# Antibody Fv variants against a bacterial UPF0033 domain-containing protein

Target, a bacterial UPF0033 domain-containing protein: MPADIHCDAELDASGLNCPLPLLKAKLELNRLASGQVLKVIATDAGSQRDFRAFAELAGHQLLREEADQGQYRYWLRKK

Starting Fv, with heavy (H:) and light (L:) chains each numbered sequentially: VH: QVQLQESGPGLVKPSETLSLTCTVSGFLGEYYFFHWVRQAPGKGLEWLGVITYNGFTPYNTPFTSRLTISVDTSKNQFSLKLSSVTAADTAVYYCARQDIDDNYHWGQGTLVTVSS VL: EIVLTQSPDFQSVTPKEKVTITCRASQSVYGTLHWYQQKPDQSPKLLIKHTNELLSGIPSRFSGSGSGTDFTLTINSLEAEDAATYYCQQSFNFHWTFGQGTKLEIK

Modelled complex:
């Protein structure tokens, strides 16, 4: 079952093409403290690869990702 | 370790275009940000602009009409063109790579002199 | 544009003393403030990222503190090799700005 995931901030990056959802998410994380969670909404399918890479390379935790009907959602915990 | 090396003419005539290339040895460029920064003799650091691997290129406002930054991912290179130069554009030009976690790697810099 | 103002512009210091350099931002940069060392004829070297994260290979006598608009670089026991110009830099957005620099000399 999906669990409710608390988020401290939400970024709506719908309609934006890569790399803009990733860039905006990186900038939005600048406003958060370690351990806080950013939810990102995107519509570019390329965002899936980008956010998985972002989590791995920056050391953030990708808590959950969802994808349905052209909408993609990511929950990132800031390291 | 990644290394960056600036290359290009060291002397450029006024009104012409300053053109530099930065060659990045090591890792190919996804999820990196490539900056140009310059430093006039005896002065501080001045950010010129950045290019992402996908070609998004924000520029520092005073340079938006004269500056073009481009990337060639197949050659691990990114480039700077600054048009209509004057003596005020004389500086050491640095390229720098920023990774997604804000680790920065700088080139050694190259002096460009604008003189007749 | 986020303007960074360092203080002092210049400081002449005795070895082993504590050195403090401040950086004030014209608006909050939260924790996205970094410190560089630059020696003559060298490229800038990143010392501290994100306010207080000391980079690998940087001596522990260097530390950073602050948040929002007010930031401090501290050198706890100055060594002769620390004579250099120090810059703060913000990356709150992709439009980087640098402080004007602080030159440290050894007495």

All structures and binding effects described here were predicted by computation, not measured.

## Round 1: H:Y31→Q

With H:Y31→Q in place, predicted binding was far weaker than for the starting design. In CDR-H1, the tyrosine had rested against target L22, D50, A53 and L57 and hydrogen-bonded to R49 and D50. The variant could not be placed reliably. Glutamine can form hydrogen bonds, but probably could not replace a broad ring on this helical surface.

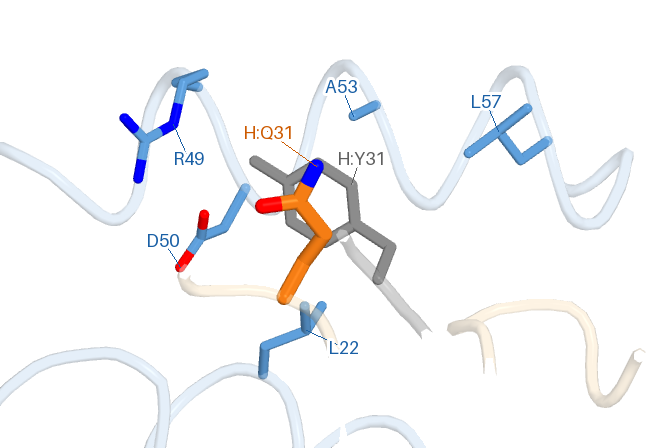
H:Y31→Q with target L22, R49, D50, A53 and L57, showing the old side chain in gray, the new one in orange and target residues in blue. These views use one predicted model apiece and draw its polar contacts as dashes; only those that persist from model to model count as bonds in the text.

## Round 2: H:I100→L

Once H:I100→L was introduced, the modelled interaction strengthened. This CDR-H3 isoleucine had contacted target K26, F54, L57 and A58, with a backbone hydrogen bond to K26. Leucine kept only F54 and L57, so the contacts alone did not explain the gain; branching farther from the backbone may have suited that hydrophobic patch. The variant became the running best.

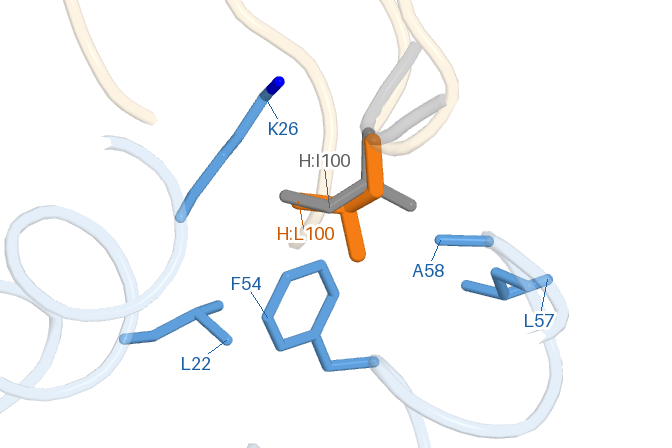
H:I100→L with target L22, K26, F54, L57 and A58.

## Round 3: H:F56→I

A quick pass on H:F56→I predicted little change in binding. The CDR-H2 phenylalanine had lain against target L20 and L23, which isoleucine only grazed. Close packing by this ring apparently added little, and the edit was not kept.

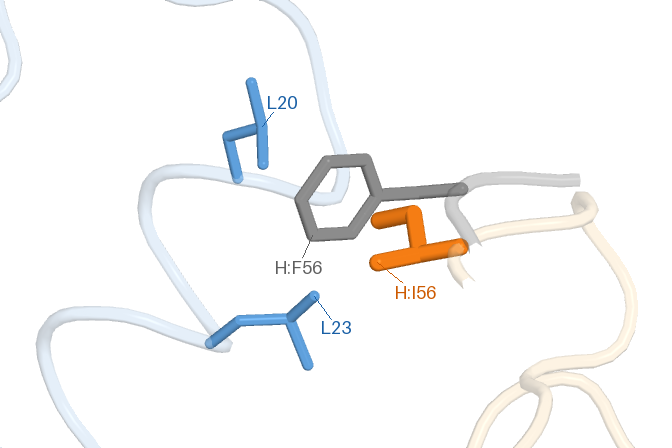
H:F56→I with target L20 and L23.

## Round 4: L:S91→E

Introduced into the running best, L:S91→E was neutral for computed binding. In CDR-L3, a backbone hydrogen bond to target N30 gave way to a salt bridge with target K26. Elsewhere, H:F56 reached target P19 and L:Y30 hydrogen-bonded to target R31, while H:F33 lost K26 and L:F92 lost its backbone bond to N30. Gains and losses plausibly cancelled, and serine stayed.

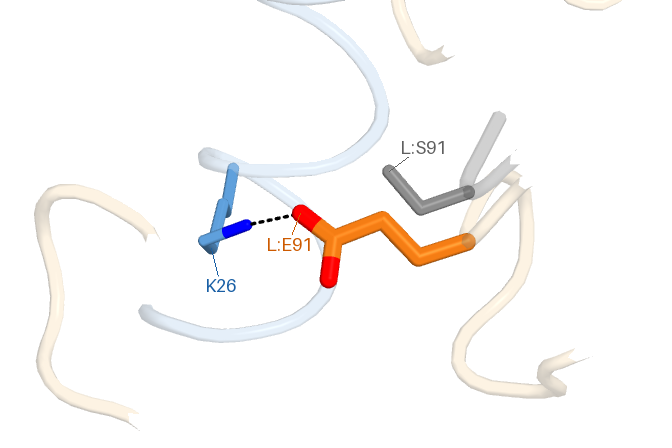
L:S91→E with target K26.

## Round 5: L:F92→Y

Where L:F92→Y was made, predicted affinity was preserved. Tyrosine retained this CDR-L3 position's backbone hydrogen bond to target N30 and its packing against N30 and R31, and added a hydrogen bond to R31. That bond may have done little more than replace one to water. The running best was unchanged.

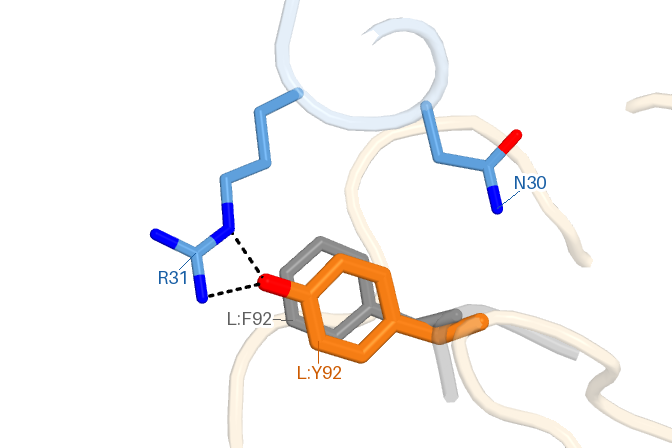
L:F92→Y with target N30 and R31.

## Round 6: H:Y53→V and H:D102→Q

In the presence of H:Y53→V and H:D102→Q, modelled binding appeared greatly diminished. The CDR-H2 tyrosine had touched target P19 and hydrogen-bonded to D50, whereas valine made no lasting contact. In CDR-H3, the aspartate's salt bridge to target K26 became a hydrogen bond from neutral glutamine. Lost reach, lost charge or both could have been responsible, and neither edit was kept.

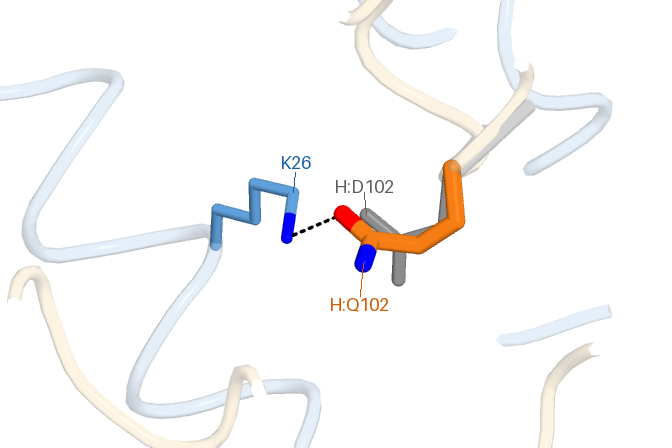
H:D102→Q with target K26.

## Round 7: H:D99→Y and H:D101→F

With H:D99→Y and H:D101→F in place, binding was predicted to be far weaker than for the running best. H:D99 had only brushed target K26, while H:D101 had contacted target A58 and formed a salt bridge with K79. No dependable binding geometry emerged for the variant. Replacing two CDR-H3 acids with bulky rings may have removed attraction to the lysines or crowded the loop. The pair was dropped without its effects being separated.

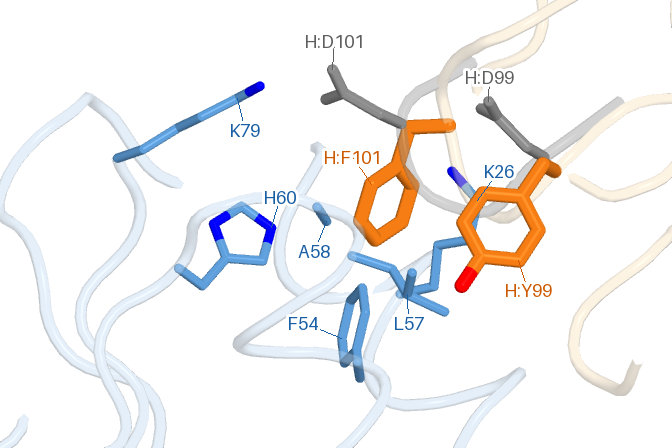
H:D99→Y and H:D101→F, overlaid on the earlier design's pose, with target K26, F54, L57, A58, H60 and K79.

## Round 8: H:Y31→M and H:L100→H

Once H:Y31→M and H:L100→H were introduced, the computed interaction weakened sharply. Methionine packed against target L22, F54 and L57 but lacked the tyrosine's hydrogen bonds to R49 and D50. Histidine touched target A58 instead of the leucine's partners, F54 and L57. Both the missing hydrogen bonds and a polar ring beside a hydrophobic patch were plausible causes. The pair was discarded.

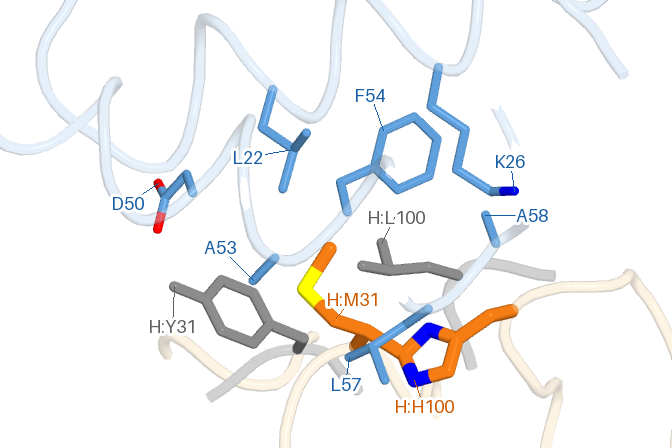
H:Y31→M and H:L100→H with target L22, K26, D50, A53, F54, L57 and A58.

## Round 9: H:F33→Y

On a quick pass, H:F33→Y seemed to hurt predicted binding badly. The CDR-H1 phenylalanine had sat against target L23 and K26, and the variant's placement was uncertain. Since tyrosine adds only a hydroxyl, the site probably lacked either room or a hydrogen-bonding partner at the ring's tip. Phenylalanine was retained.

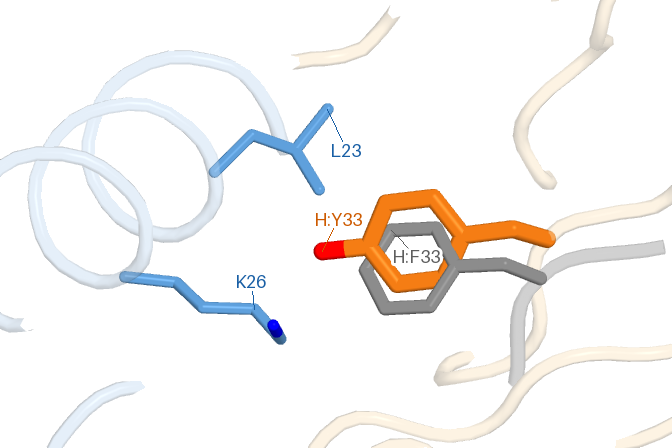
H:F33→Y with target L23 and K26.

## Round 10: L:Y30→E

Introduced into CDR-L1, L:Y30→E was a setback for predicted binding. Glutamate kept the tyrosine's contact with target R31 and added a salt bridge to it. However, H:Y31 lost target L22, H:F33 lost target K26, and L:S91 lost its backbone hydrogen bond to target N30. The new charge pair apparently did not make up for the ring, and the edit was set aside.

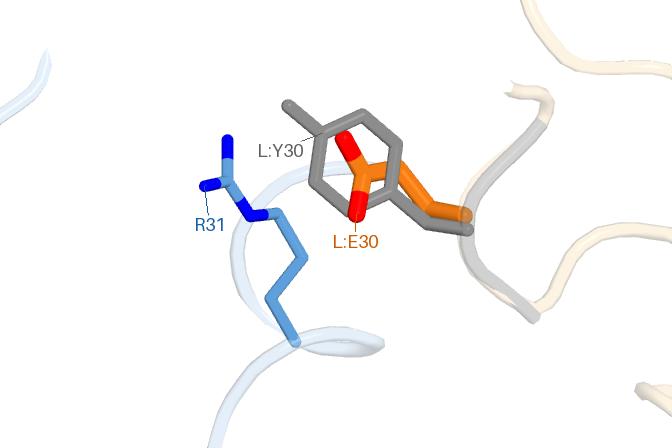
L:Y30→E with target R31, the old binder overlaid on the new pose.

## Round 11: H:L100→Q and L:F94→S

Where H:L100→Q and L:F94→S were made, expected affinity fell steeply. The leucine had covered target F54 and L57, and the CDR-L3 phenylalanine had covered target L23 and L27. The variant yielded no trustworthy complex. Polar side chains likely served these hydrophobic patches poorly, though each edit's share remained unknown. Neither was carried forward.

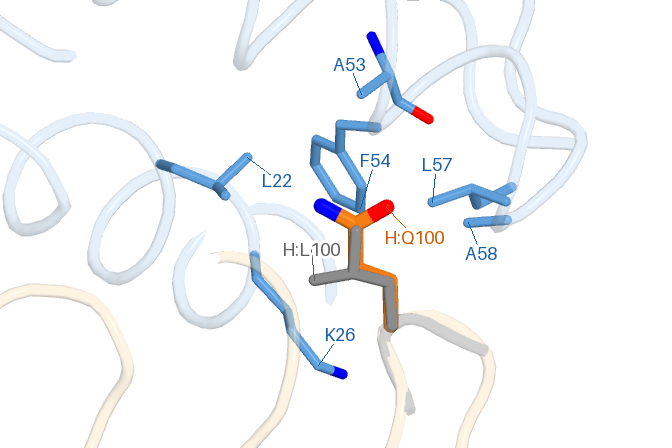
H:L100→Q, overlaid on the earlier design's pose, with target L22, K26, A53, F54, L57 and A58.

## Round 12: L:G31→K

In the presence of L:G31→K, computed binding appeared enhanced. Neither residue at this CDR-L1 position touched the target consistently, so direct contacts offered no explanation. Replacing a flexible glycine may have steadied the loop carrying L:Y30 and L:T32. The edit joined H:I100→L in the running best.

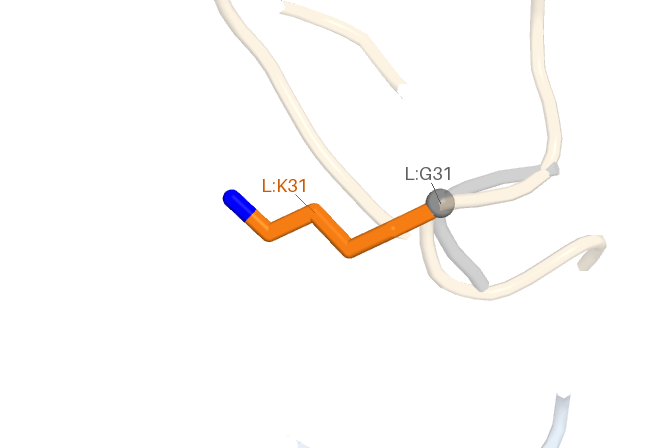
L:G31→K, with no target residue near enough to draw.

## Round 13: H:Y31→D

With H:Y31→D in place, modelled binding was far weaker than for the running best. The tyrosine had again contacted target L22, D50, A53 and L57, with a hydrogen bond to D50, while the variant had no reliable pose. Aspartate may have been repelled by D50, but the similar result with neutral glutamine pointed to the missing ring as a shared cause. Tyrosine stayed.

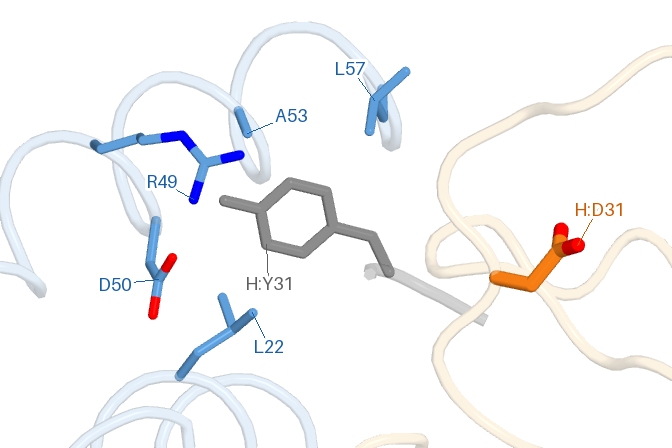
H:Y31→D, overlaid on the earlier design's pose, with target L22, R49, D50, A53 and L57.

## Round 14: H:P58→I and L:W96→L

Once H:P58→I and L:W96→L were introduced, the predicted interaction strengthened. Neither position, in CDR-H2 and CDR-L3 respectively, held a stable target contact before or after. An indirect effect on the loops presenting H:F56 and L:F94 was possible, but neither edit could be credited alone. Both entered the running best.

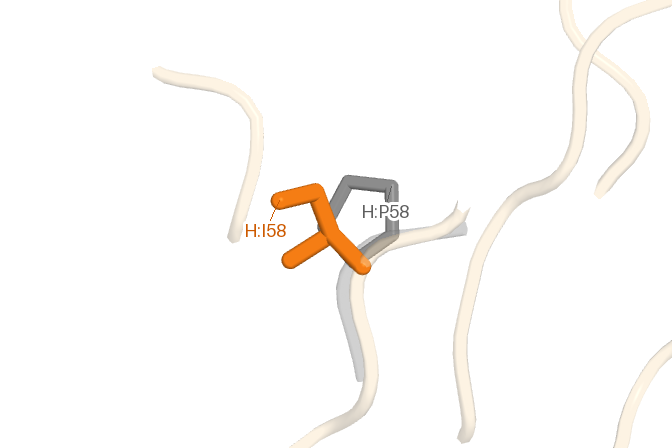
H:P58→I, with no target residue near enough to draw.

## Round 15: L:Y30→E

A quick pass on L:Y30→E, now in the updated running best, again predicted weaker binding. Tyrosine had packed against target N30 and R31; glutamate only skimmed them, and H:L100 lost target L57. Having fared worse both with and without a salt bridge, glutamate seemed a poor substitute for the ring's packing and was not adopted.

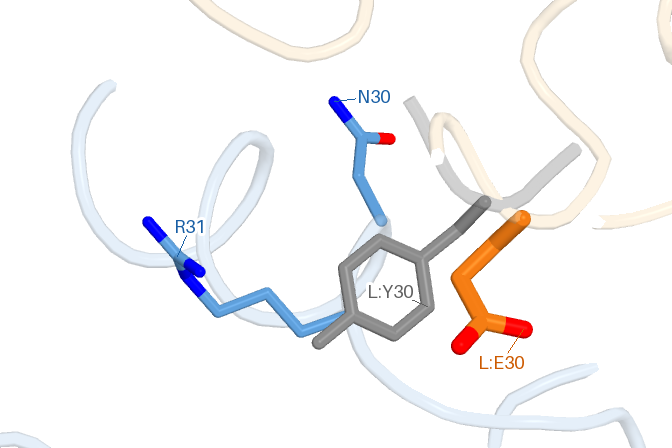
L:Y30→E with target N30 and R31.

## Round 16: L:F92→V

Introduced into the running best, L:F92→V was a neutral change for modelled binding. Valine kept the backbone hydrogen bond to target N30 but gave up packing against N30 and R31. Elsewhere on the target, H:F33 gained L27, H:T52 gained L23 and L:N93 hydrogen-bonded to R31, while H:F56 lost L23, H:L100 lost L57 and H:D101 lost A58. These shifts may have balanced out, and the edit was not kept.

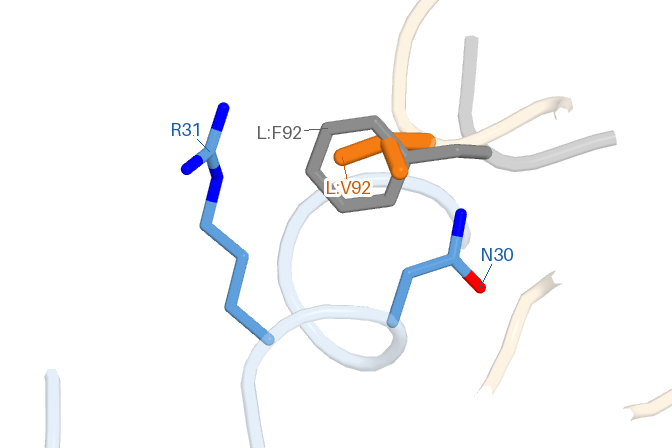
L:F92→V with target N30 and R31.

## The best design and what the predictions favored

The best design combined H:I100→L, H:P58→I, L:G31→K and L:W96→L, and its predicted binding ranked far above that of the start.

Final sequence: VH: QVQLQESGPGLVKPSETLSLTCTVSGFLGEYYFFHWVRQAPGKGLEWLGVITYNGFTIYNTPFTSRLTISVDTSKNQFSLKLSSVTAADTAVYYCARQDLDDNYHWGQGTLVTVSS VL: EIVLTQSPDFQSVTPKEKVTITCRASQSVYKTLHWYQQKPDQSPKLLIKHTNELLSGIPSRFSGSGSGTDFTLTINSLEAEDAATYYCQQSFNFHLTFGQGTKLEIK

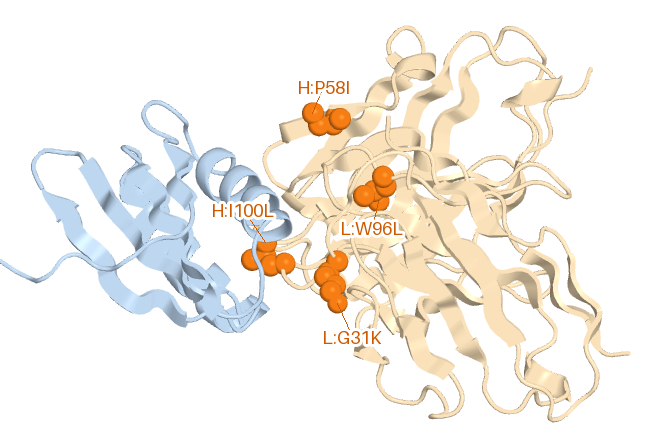
The final complex, with the target in pale blue, the binder in pale orange and side chains that differ from the start as orange spheres.

The predictions favored hydrophobic cover for the target's helices: H:L100 against L22, F54 and L57, H:F33 against L23 and K26, and L:F94 against L23 and L27. Leucine outranked isoleucine at H:100, and phenylalanine far outranked tyrosine at H:33. Tyrosine was preferred at H:31, where it combined packing with hydrogen bonds to target R49 and D50, and at L:30, beside target N30 and R31.

The favored design also met the target's basic residues with acids, pairing H:E30 with R49, H:D101 with K79 and H:D102 with K26. Support here was less direct, since H:E30 was never varied and the other two, like L:F94, changed only alongside another edit.

There was latitude at H:56, L:91 and L:92, where extra polar contacts or smaller side chains made little difference, and room for predicted gains at loop positions with no steady target contact. Overall, the predictions favored keeping the acids and argued against removing the rings at H:31 and L:30 or bringing polar groups into the hydrophobic contacts at H:33 and, less certainly, H:100 and L:94.